Scientist: What is the target, and where does the binder sit on it?

Colleague: It is the very short patch repair endonuclease from Hyphomicrobiales, a DNA repair enzyme. The site spans a helix bearing several acidic residues, strands with aromatic and basic side chains, and nearby loops. All structures and outcomes here come from computation, not from experiment.

Scientist: The target sequence is: MRRTPSRDNAFERSVRSLLFARGLRYRVHFSLPGMPRRTCDVAFPKKKIAIFLDGCFWHCCPVHGSLAKTNSDFWSRKFKRNTDRDHETDVHLYSQGWRVLRFWEHEQPYDIADCIVAEVAARTAADS

The starting design, a 63-residue minibinder, is: SPEEIDAELRRDFRRIKRRFEAGDESAAEAFSALDYRMSRHEPSRELFRLYDEAYRAMSKLLQ

What does p.Glu29Val do, in the binder's second helix?

Colleague: Predicted affinity rises. Glu29 rests against target Cys60, while valine also reaches Pro62. A compact nonpolar side chain plausibly suits that loop, though one comparison cannot establish it. This mutant becomes the working design, the base for further edits.

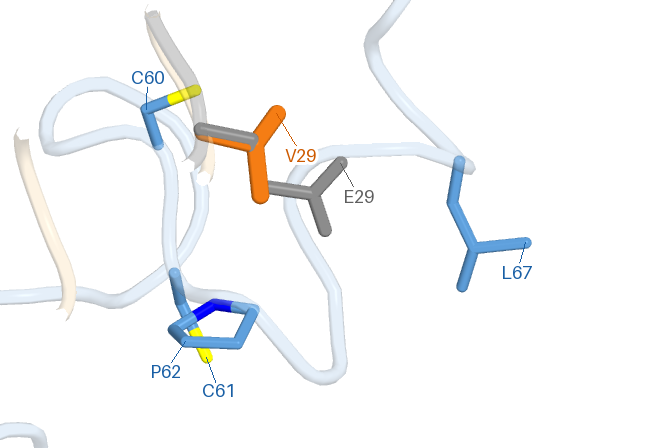
The p.Glu29Val edit, old side chain gray and new orange, beside target Cys60 and Pro62 in blue. Each close-up shows one of several predicted models, with close polar atoms joined by dashes; the text counts only contacts that most of the models share.

Scientist: And p.Ser44Met, in the loop between the second and third helices?

Colleague: It is expected to be a weaker binder, so serine stays. Ser44 only grazes target Tyr94, and methionine finds no lasting partner. So small a contact does not readily explain the result.

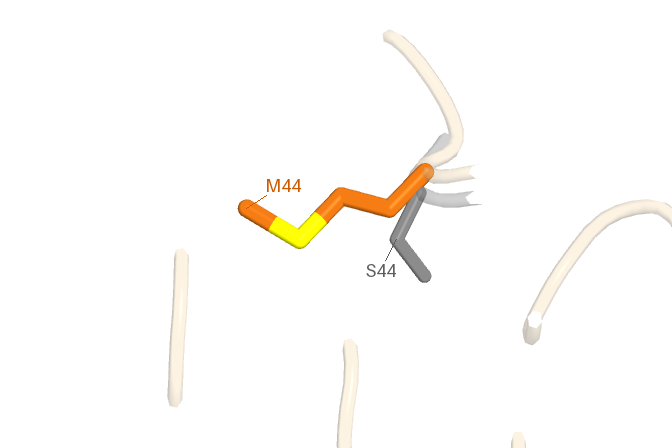
The p.Ser44Met edit, with no target residue near enough to draw.

Scientist: What about p.Tyr36Leu with p.Arg40Lys, both in the second helix?

Colleague: The pair is predicted to destabilize the complex and is dropped. Tyr36 hydrogen-bonds to target Asp54 and lies against Arg102, Phe103 and Trp104; leucine keeps only Trp104. Lys40 preserves arginine's salt bridge to target Glu107 and its Phe103 contact, but loses Cys115 and the hydrogen bond to the Arg102 backbone. Either edit could be responsible.

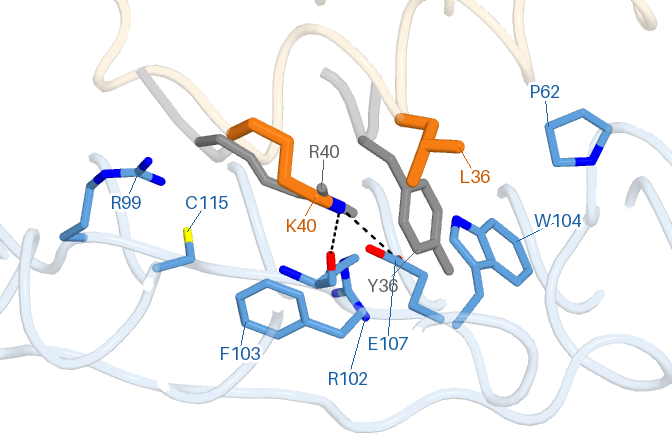
The p.Tyr36Leu and p.Arg40Lys edits near target Arg102, Phe103, Trp104 and Glu107.

Scientist: Suppose p.Tyr36Leu comes with p.Val29Met instead?

Colleague: Predicted affinity falls, and neither is kept. Leu36 again touches only target Trp104, while Met29 loses valine's hold on target Cys60 and Pro62. The shared leucine is suspect, but its effect is not isolated.

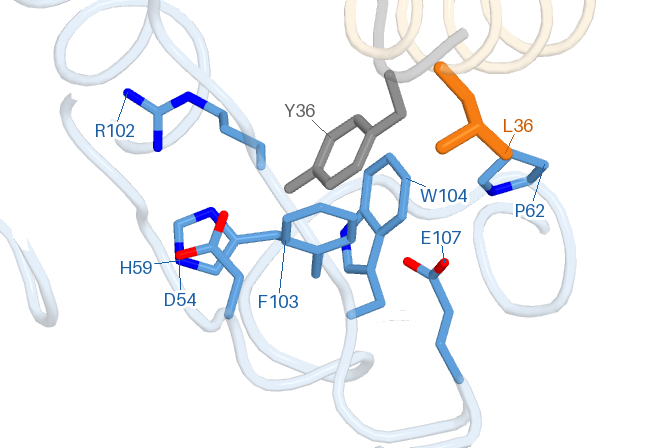
The p.Tyr36Leu edit among target Asp54, Arg102, Phe103 and Trp104.

Scientist: What does p.Tyr36Ser do alone?

Colleague: This mutant is expected to bind more weakly, so tyrosine stays. Serine scarcely reaches target Trp104, the Asp54 hydrogen bond disappears, and the binder shifts. The position seems to need a ring that fills the space and carries a polar group to Asp54.

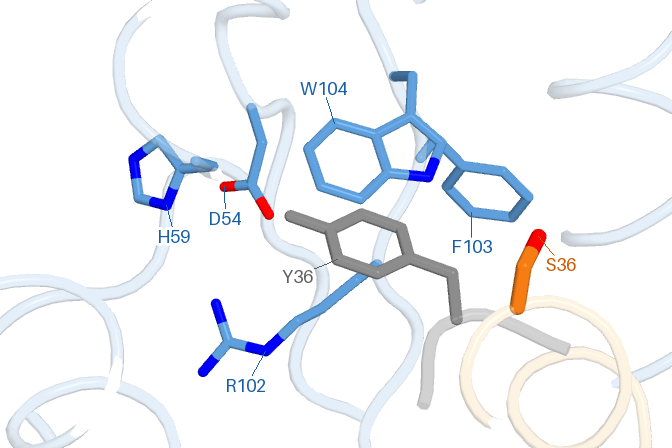
The p.Tyr36Ser edit beside target Asp54, Phe103 and Trp104.

Scientist: How about p.Ala28Lys in the second helix, with p.Glu42Gln in the following loop?

Colleague: Together they are predicted to destabilize the complex, and both are discarded. Lys28 touches target Phe79, as alanine does. Gln42 hydrogen-bonds to target Arg99 and removes a like-charge approach to Glu119, but gives up the salt bridge to Arg123. That loss may matter, as may placing a charge beside Phe79.

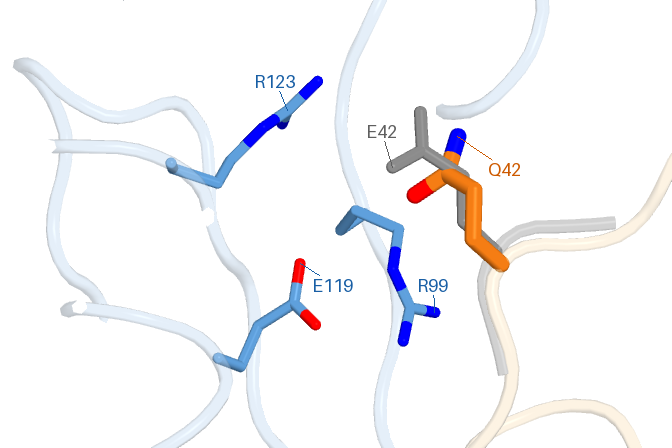
The p.Glu42Gln edit with target Arg99, Glu119 and Arg123.

Scientist: And p.Tyr55Ser, in the third helix?

Colleague: Predicted affinity falls sharply, and the binder can no longer be placed reliably. Tyr55 hydrogen-bonds to target Asp84 and leans on His87. Serine is presumably too short to do either, despite its hydroxyl. Tyrosine remains.

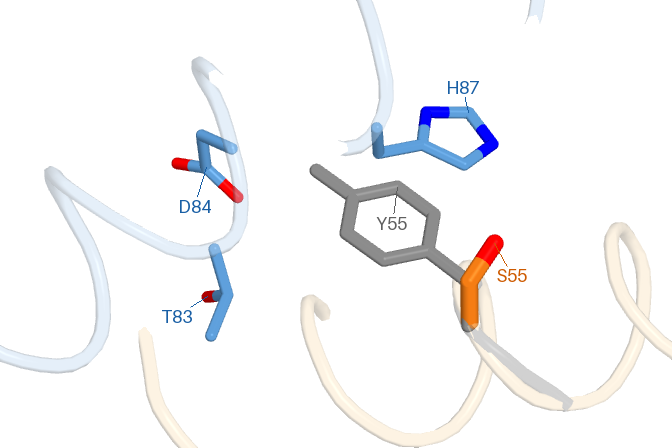
The p.Tyr55Ser mutant laid onto the earlier design's pose, by target Thr83, Asp84 and His87.

Scientist: What happens with p.Tyr51Lys, one turn earlier?

Colleague: It is expected to be a stronger binder and becomes the working design. Tyrosine's contact with target His87 gives way to a salt bridge with Asp90, while binder Asp52 now nestles against His87. Positive charge appears to suit this acidic stretch.

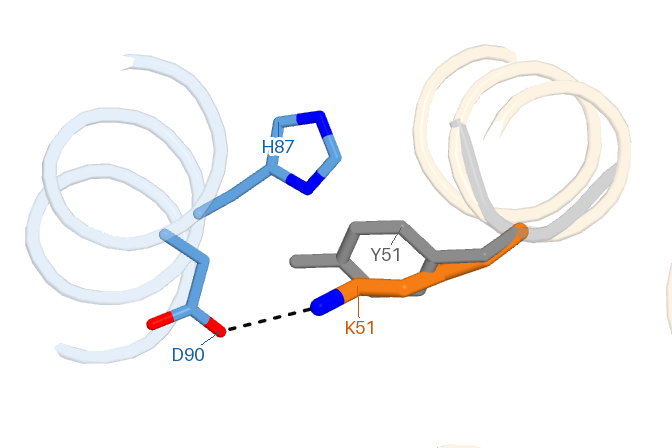
The p.Tyr51Lys edit beside target His87 and Asp90.

Scientist: What if p.Val29Glu restores the original residue there?

Colleague: Predicted affinity is about the same, so valine stays. Here valine touches target Cys60 and glutamate has no stable contact. The contacts do not explain why valine's earlier advantage fades; it may depend on the surrounding sequence.

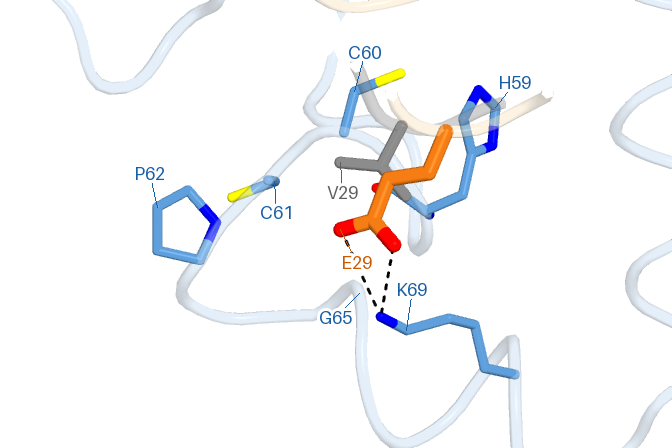
The p.Val29Glu edit near target Cys60, Pro62 and Lys69.

Scientist: And p.Tyr36Leu with p.Ser39Val, a turn apart?

Colleague: They are predicted to destabilize the complex greatly, leaving no trustworthy binding arrangement, and are rejected. Besides removing Tyr36, they replace a serine that fits against target Leu101 and hydrogen-bonds to Arg99 and the Arg102 backbone. Branched valine lacks a hydroxyl and may crowd that strand, though its share is uncertain.

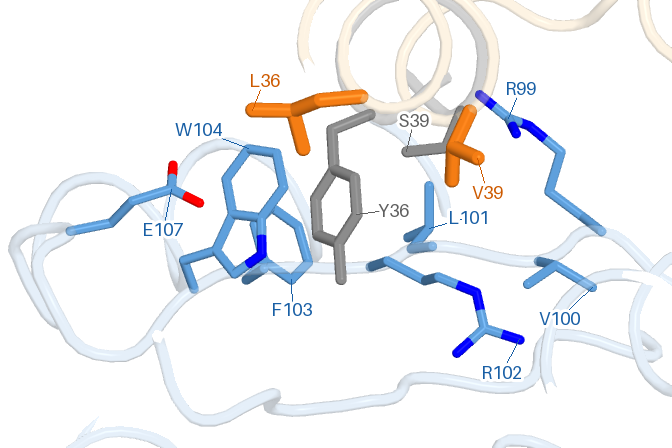
The p.Tyr36Leu and p.Ser39Val edits along target Arg99, Leu101, Arg102 and Trp104.

Scientist: What about p.Asp35Arg in the second helix, together with p.Lys51Tyr?

Colleague: Predicted affinity rises, and both enter the working design. Asp35 sits near target Asp90, a like charge, whereas arginine lies against Asp86 and forms a salt bridge with it, despite nearby target Arg102. The restored Tyr51 replaces lysine's salt bridge with a hydrogen bond to target Asp90 and regains His87. Binder Phe48 also reaches Asp90. Better charge matching is a likely reason, but the edits are not separated.

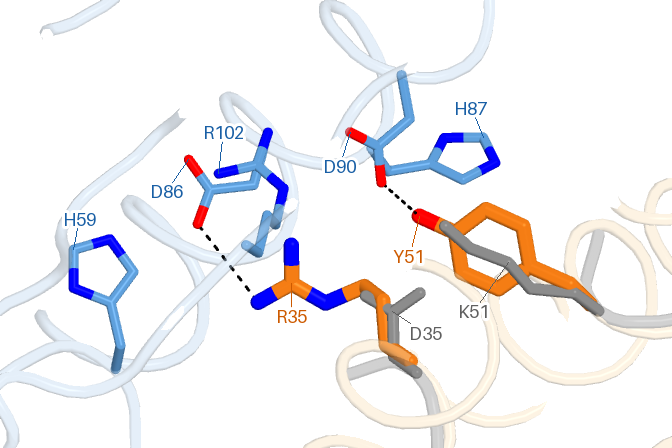
The p.Asp35Arg and p.Lys51Tyr edits with target Asp86, His87, Asp90 and Arg102.

Scientist: How do p.Val29Glu and p.Leu34Ala fare, both in the second helix?

Colleague: The complex is predicted to be about as stable, and neither is adopted. Glu29 keeps target Cys60 but loses Pro62, and position 34 makes no persistent target contact either way. The Pro62 contact seems dispensable here.

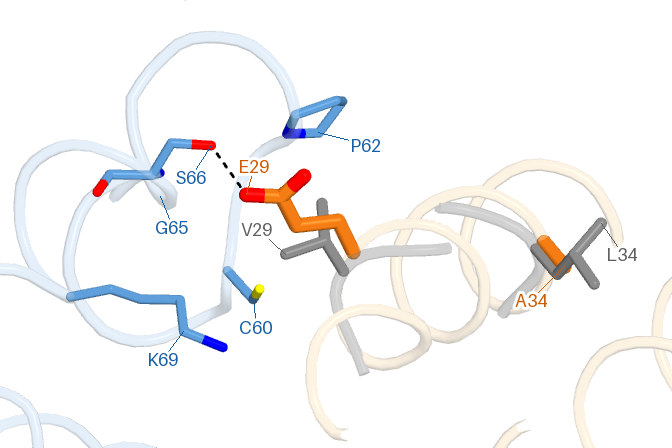
The p.Val29Glu and p.Leu34Ala edits, with target Cys60, Pro62 and Lys69.

Scientist: And p.Arg35Glu?

Colleague: That mutant is expected to be a much weaker binder. The salt bridge to target Asp86 goes, glutamate brings negative charge near Asp90, and binder Phe48 and Tyr51 lose their contacts with that aspartate. This single edit supports the idea that charge matters at position 35, and arginine stays.

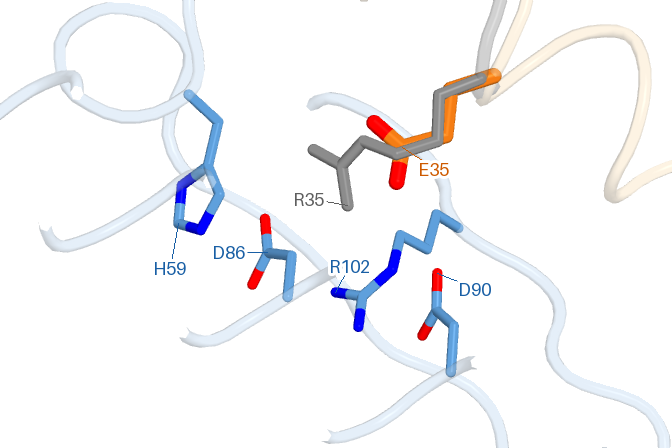
The p.Arg35Glu edit near target Asp86, Asp90 and Arg102.

Scientist: What comes of p.Tyr36His with p.Tyr55Trp?

Colleague: Predicted affinity holds roughly level, so the tyrosines remain. His36 keeps the hydrogen bond to target Asp54 and the packing against Arg102, Phe103 and Trp104. Trp55 still bonds to target Asp84 and meets His87, though not Thr83. Unlike leucine or serine, these replacements combine a ring with a hydrogen-bond donor, which probably explains the tolerance.

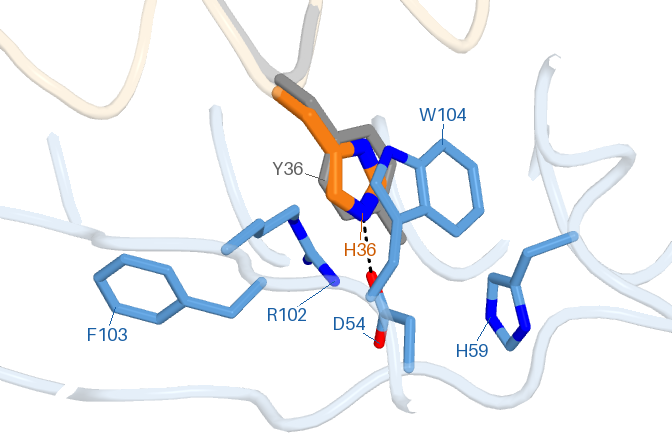
The p.Tyr36His edit among target Asp54, Arg102, Phe103 and Trp104.

Scientist: And p.Ser1Asn at the binder's amino terminus, with p.Val29Met?

Colleague: It is expected to bind about as well and is not carried forward. Neither residue at position 1 engages the target. Met29 keeps target Pro62 and trades Cys60 for Trp75, apparently an even exchange.

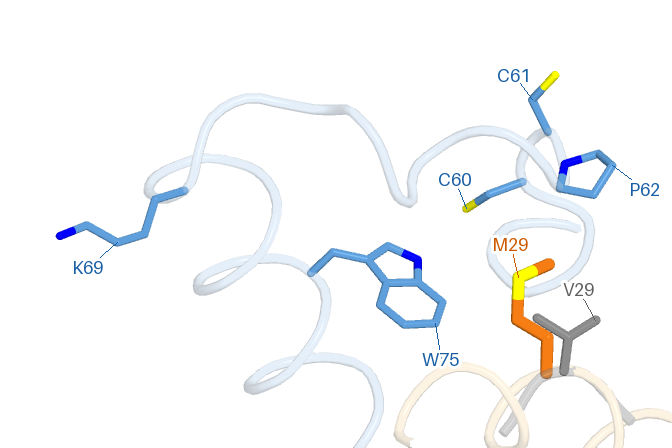
The p.Val29Met edit beside target Cys60, Pro62 and Trp75.

Scientist: What about p.Glu42Ile and p.Ser44Leu, both in the loop?

Colleague: Predicted affinity falls steeply, with no dependable placement of the binder, so both are dropped. In the working design, Glu42 lies against target Arg99 and Ser44 brushes Tyr94. Hydrophobic replacements might disturb the loop or suit the nearby arginines poorly, but those light contacts do not account for so large a loss.

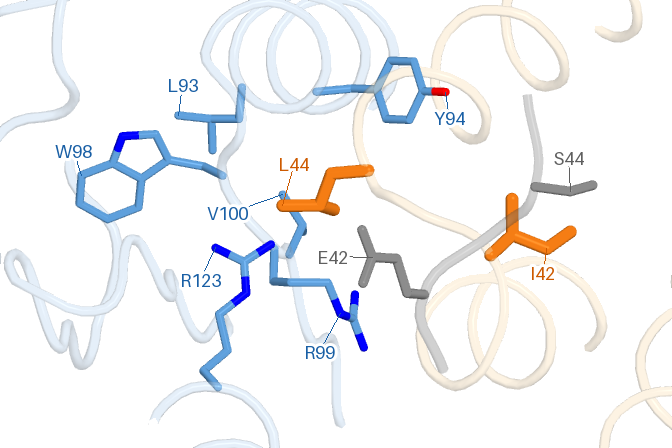
The p.Glu42Ile and p.Ser44Leu mutant laid onto the earlier design's pose, near target Tyr94, Arg99 and Arg123.

Scientist: How does p.Val29Ile do with p.Leu62Val, near the end of the third helix?

Colleague: Predicted stability is essentially unchanged, as is the working design. Isoleucine covers target Cys60 and Pro62 like valine. Position 62 moves from target Phe79 to Lys80, and binder Ser59 loses its hydrogen bond to that lysine. These contacts look adaptable.

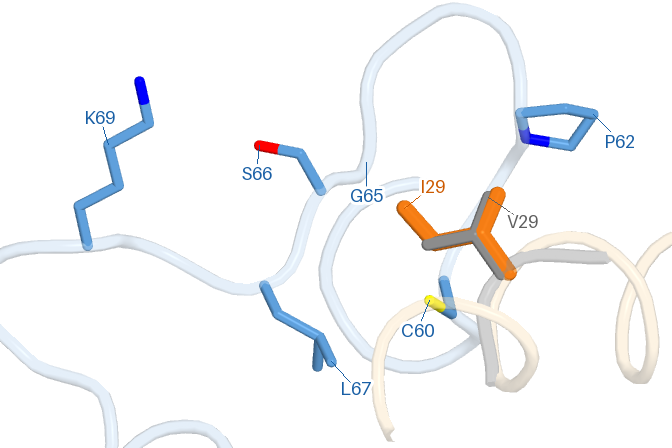
The p.Val29Ile edit near target Cys60, Pro62 and Leu67.

Scientist: And p.Asp52Ser, in the third helix?

Colleague: The mutant is expected to be a comparable binder, and aspartate is retained. Both residues hydrogen-bond to target His87, suggesting that the negative charge is unnecessary.

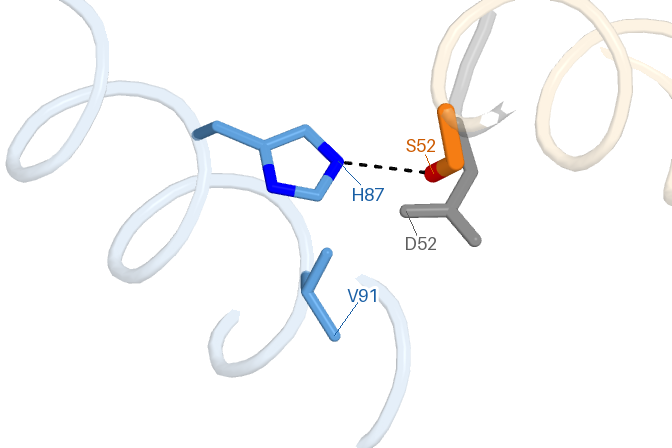
The p.Asp52Ser edit with target His87 and Val91.

Scientist: What does p.Ser26Leu do, early in the second helix?

Colleague: Predicted affinity hardly moves, so serine stays. Leucine settles against target Lys69, which serine only skims, but extra contact with a flexible lysine seems to add little.

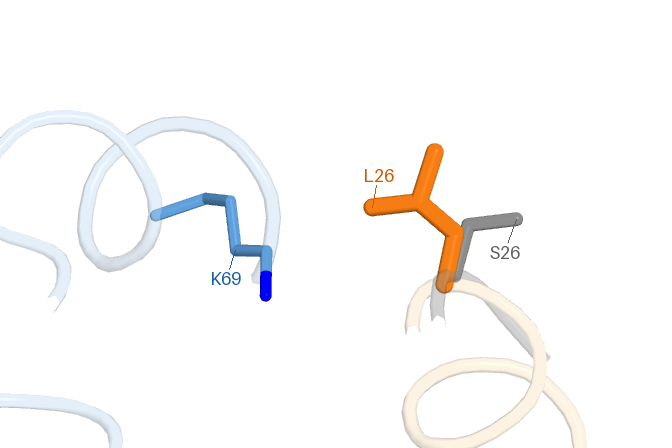
The p.Ser26Leu edit beside target Lys69.

Scientist: Which design comes out best overall?

Colleague: The one carrying p.Glu29Val and p.Asp35Arg, with position 51 back at tyrosine. It is expected to be a much stronger binder than the start, and its interface is modelled with confidence.

Its sequence is: SPEEIDAELRRDFRRIKRRFEAGDESAAVAFSALRYRMSRHEPSRELFRLYDEAYRAMSKLLQ

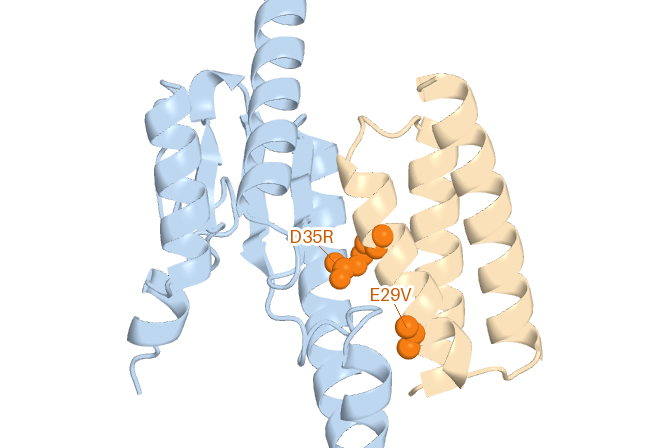
The whole final complex, target pale blue and binder pale orange, with the side chains from p.Glu29Val and p.Asp35Arg as orange spheres.

Scientist: So what does this target want from a binder?

Colleague: The predictions favor hydrogen-bonding aromatic rings at binder positions 36 and 55, facing target Asp54 and Asp84 respectively. They also favor positive charge toward target Asp86 and Asp90, best supplied here by Arg35 alongside Tyr51. Small polar Ser39 and long basic Arg40 are worth keeping against the target strand, although their evidence comes from paired edits. Position 29 is permissive, with an inconsistent preference for valine over glutamate, and positions 26, 52 and 62 tolerate the replacements tried.

The predictions argue against acid at binder position 35, losing the ring at 36 or 55, and bulky hydrophobic residues in the loop holding Glu42 and Ser44.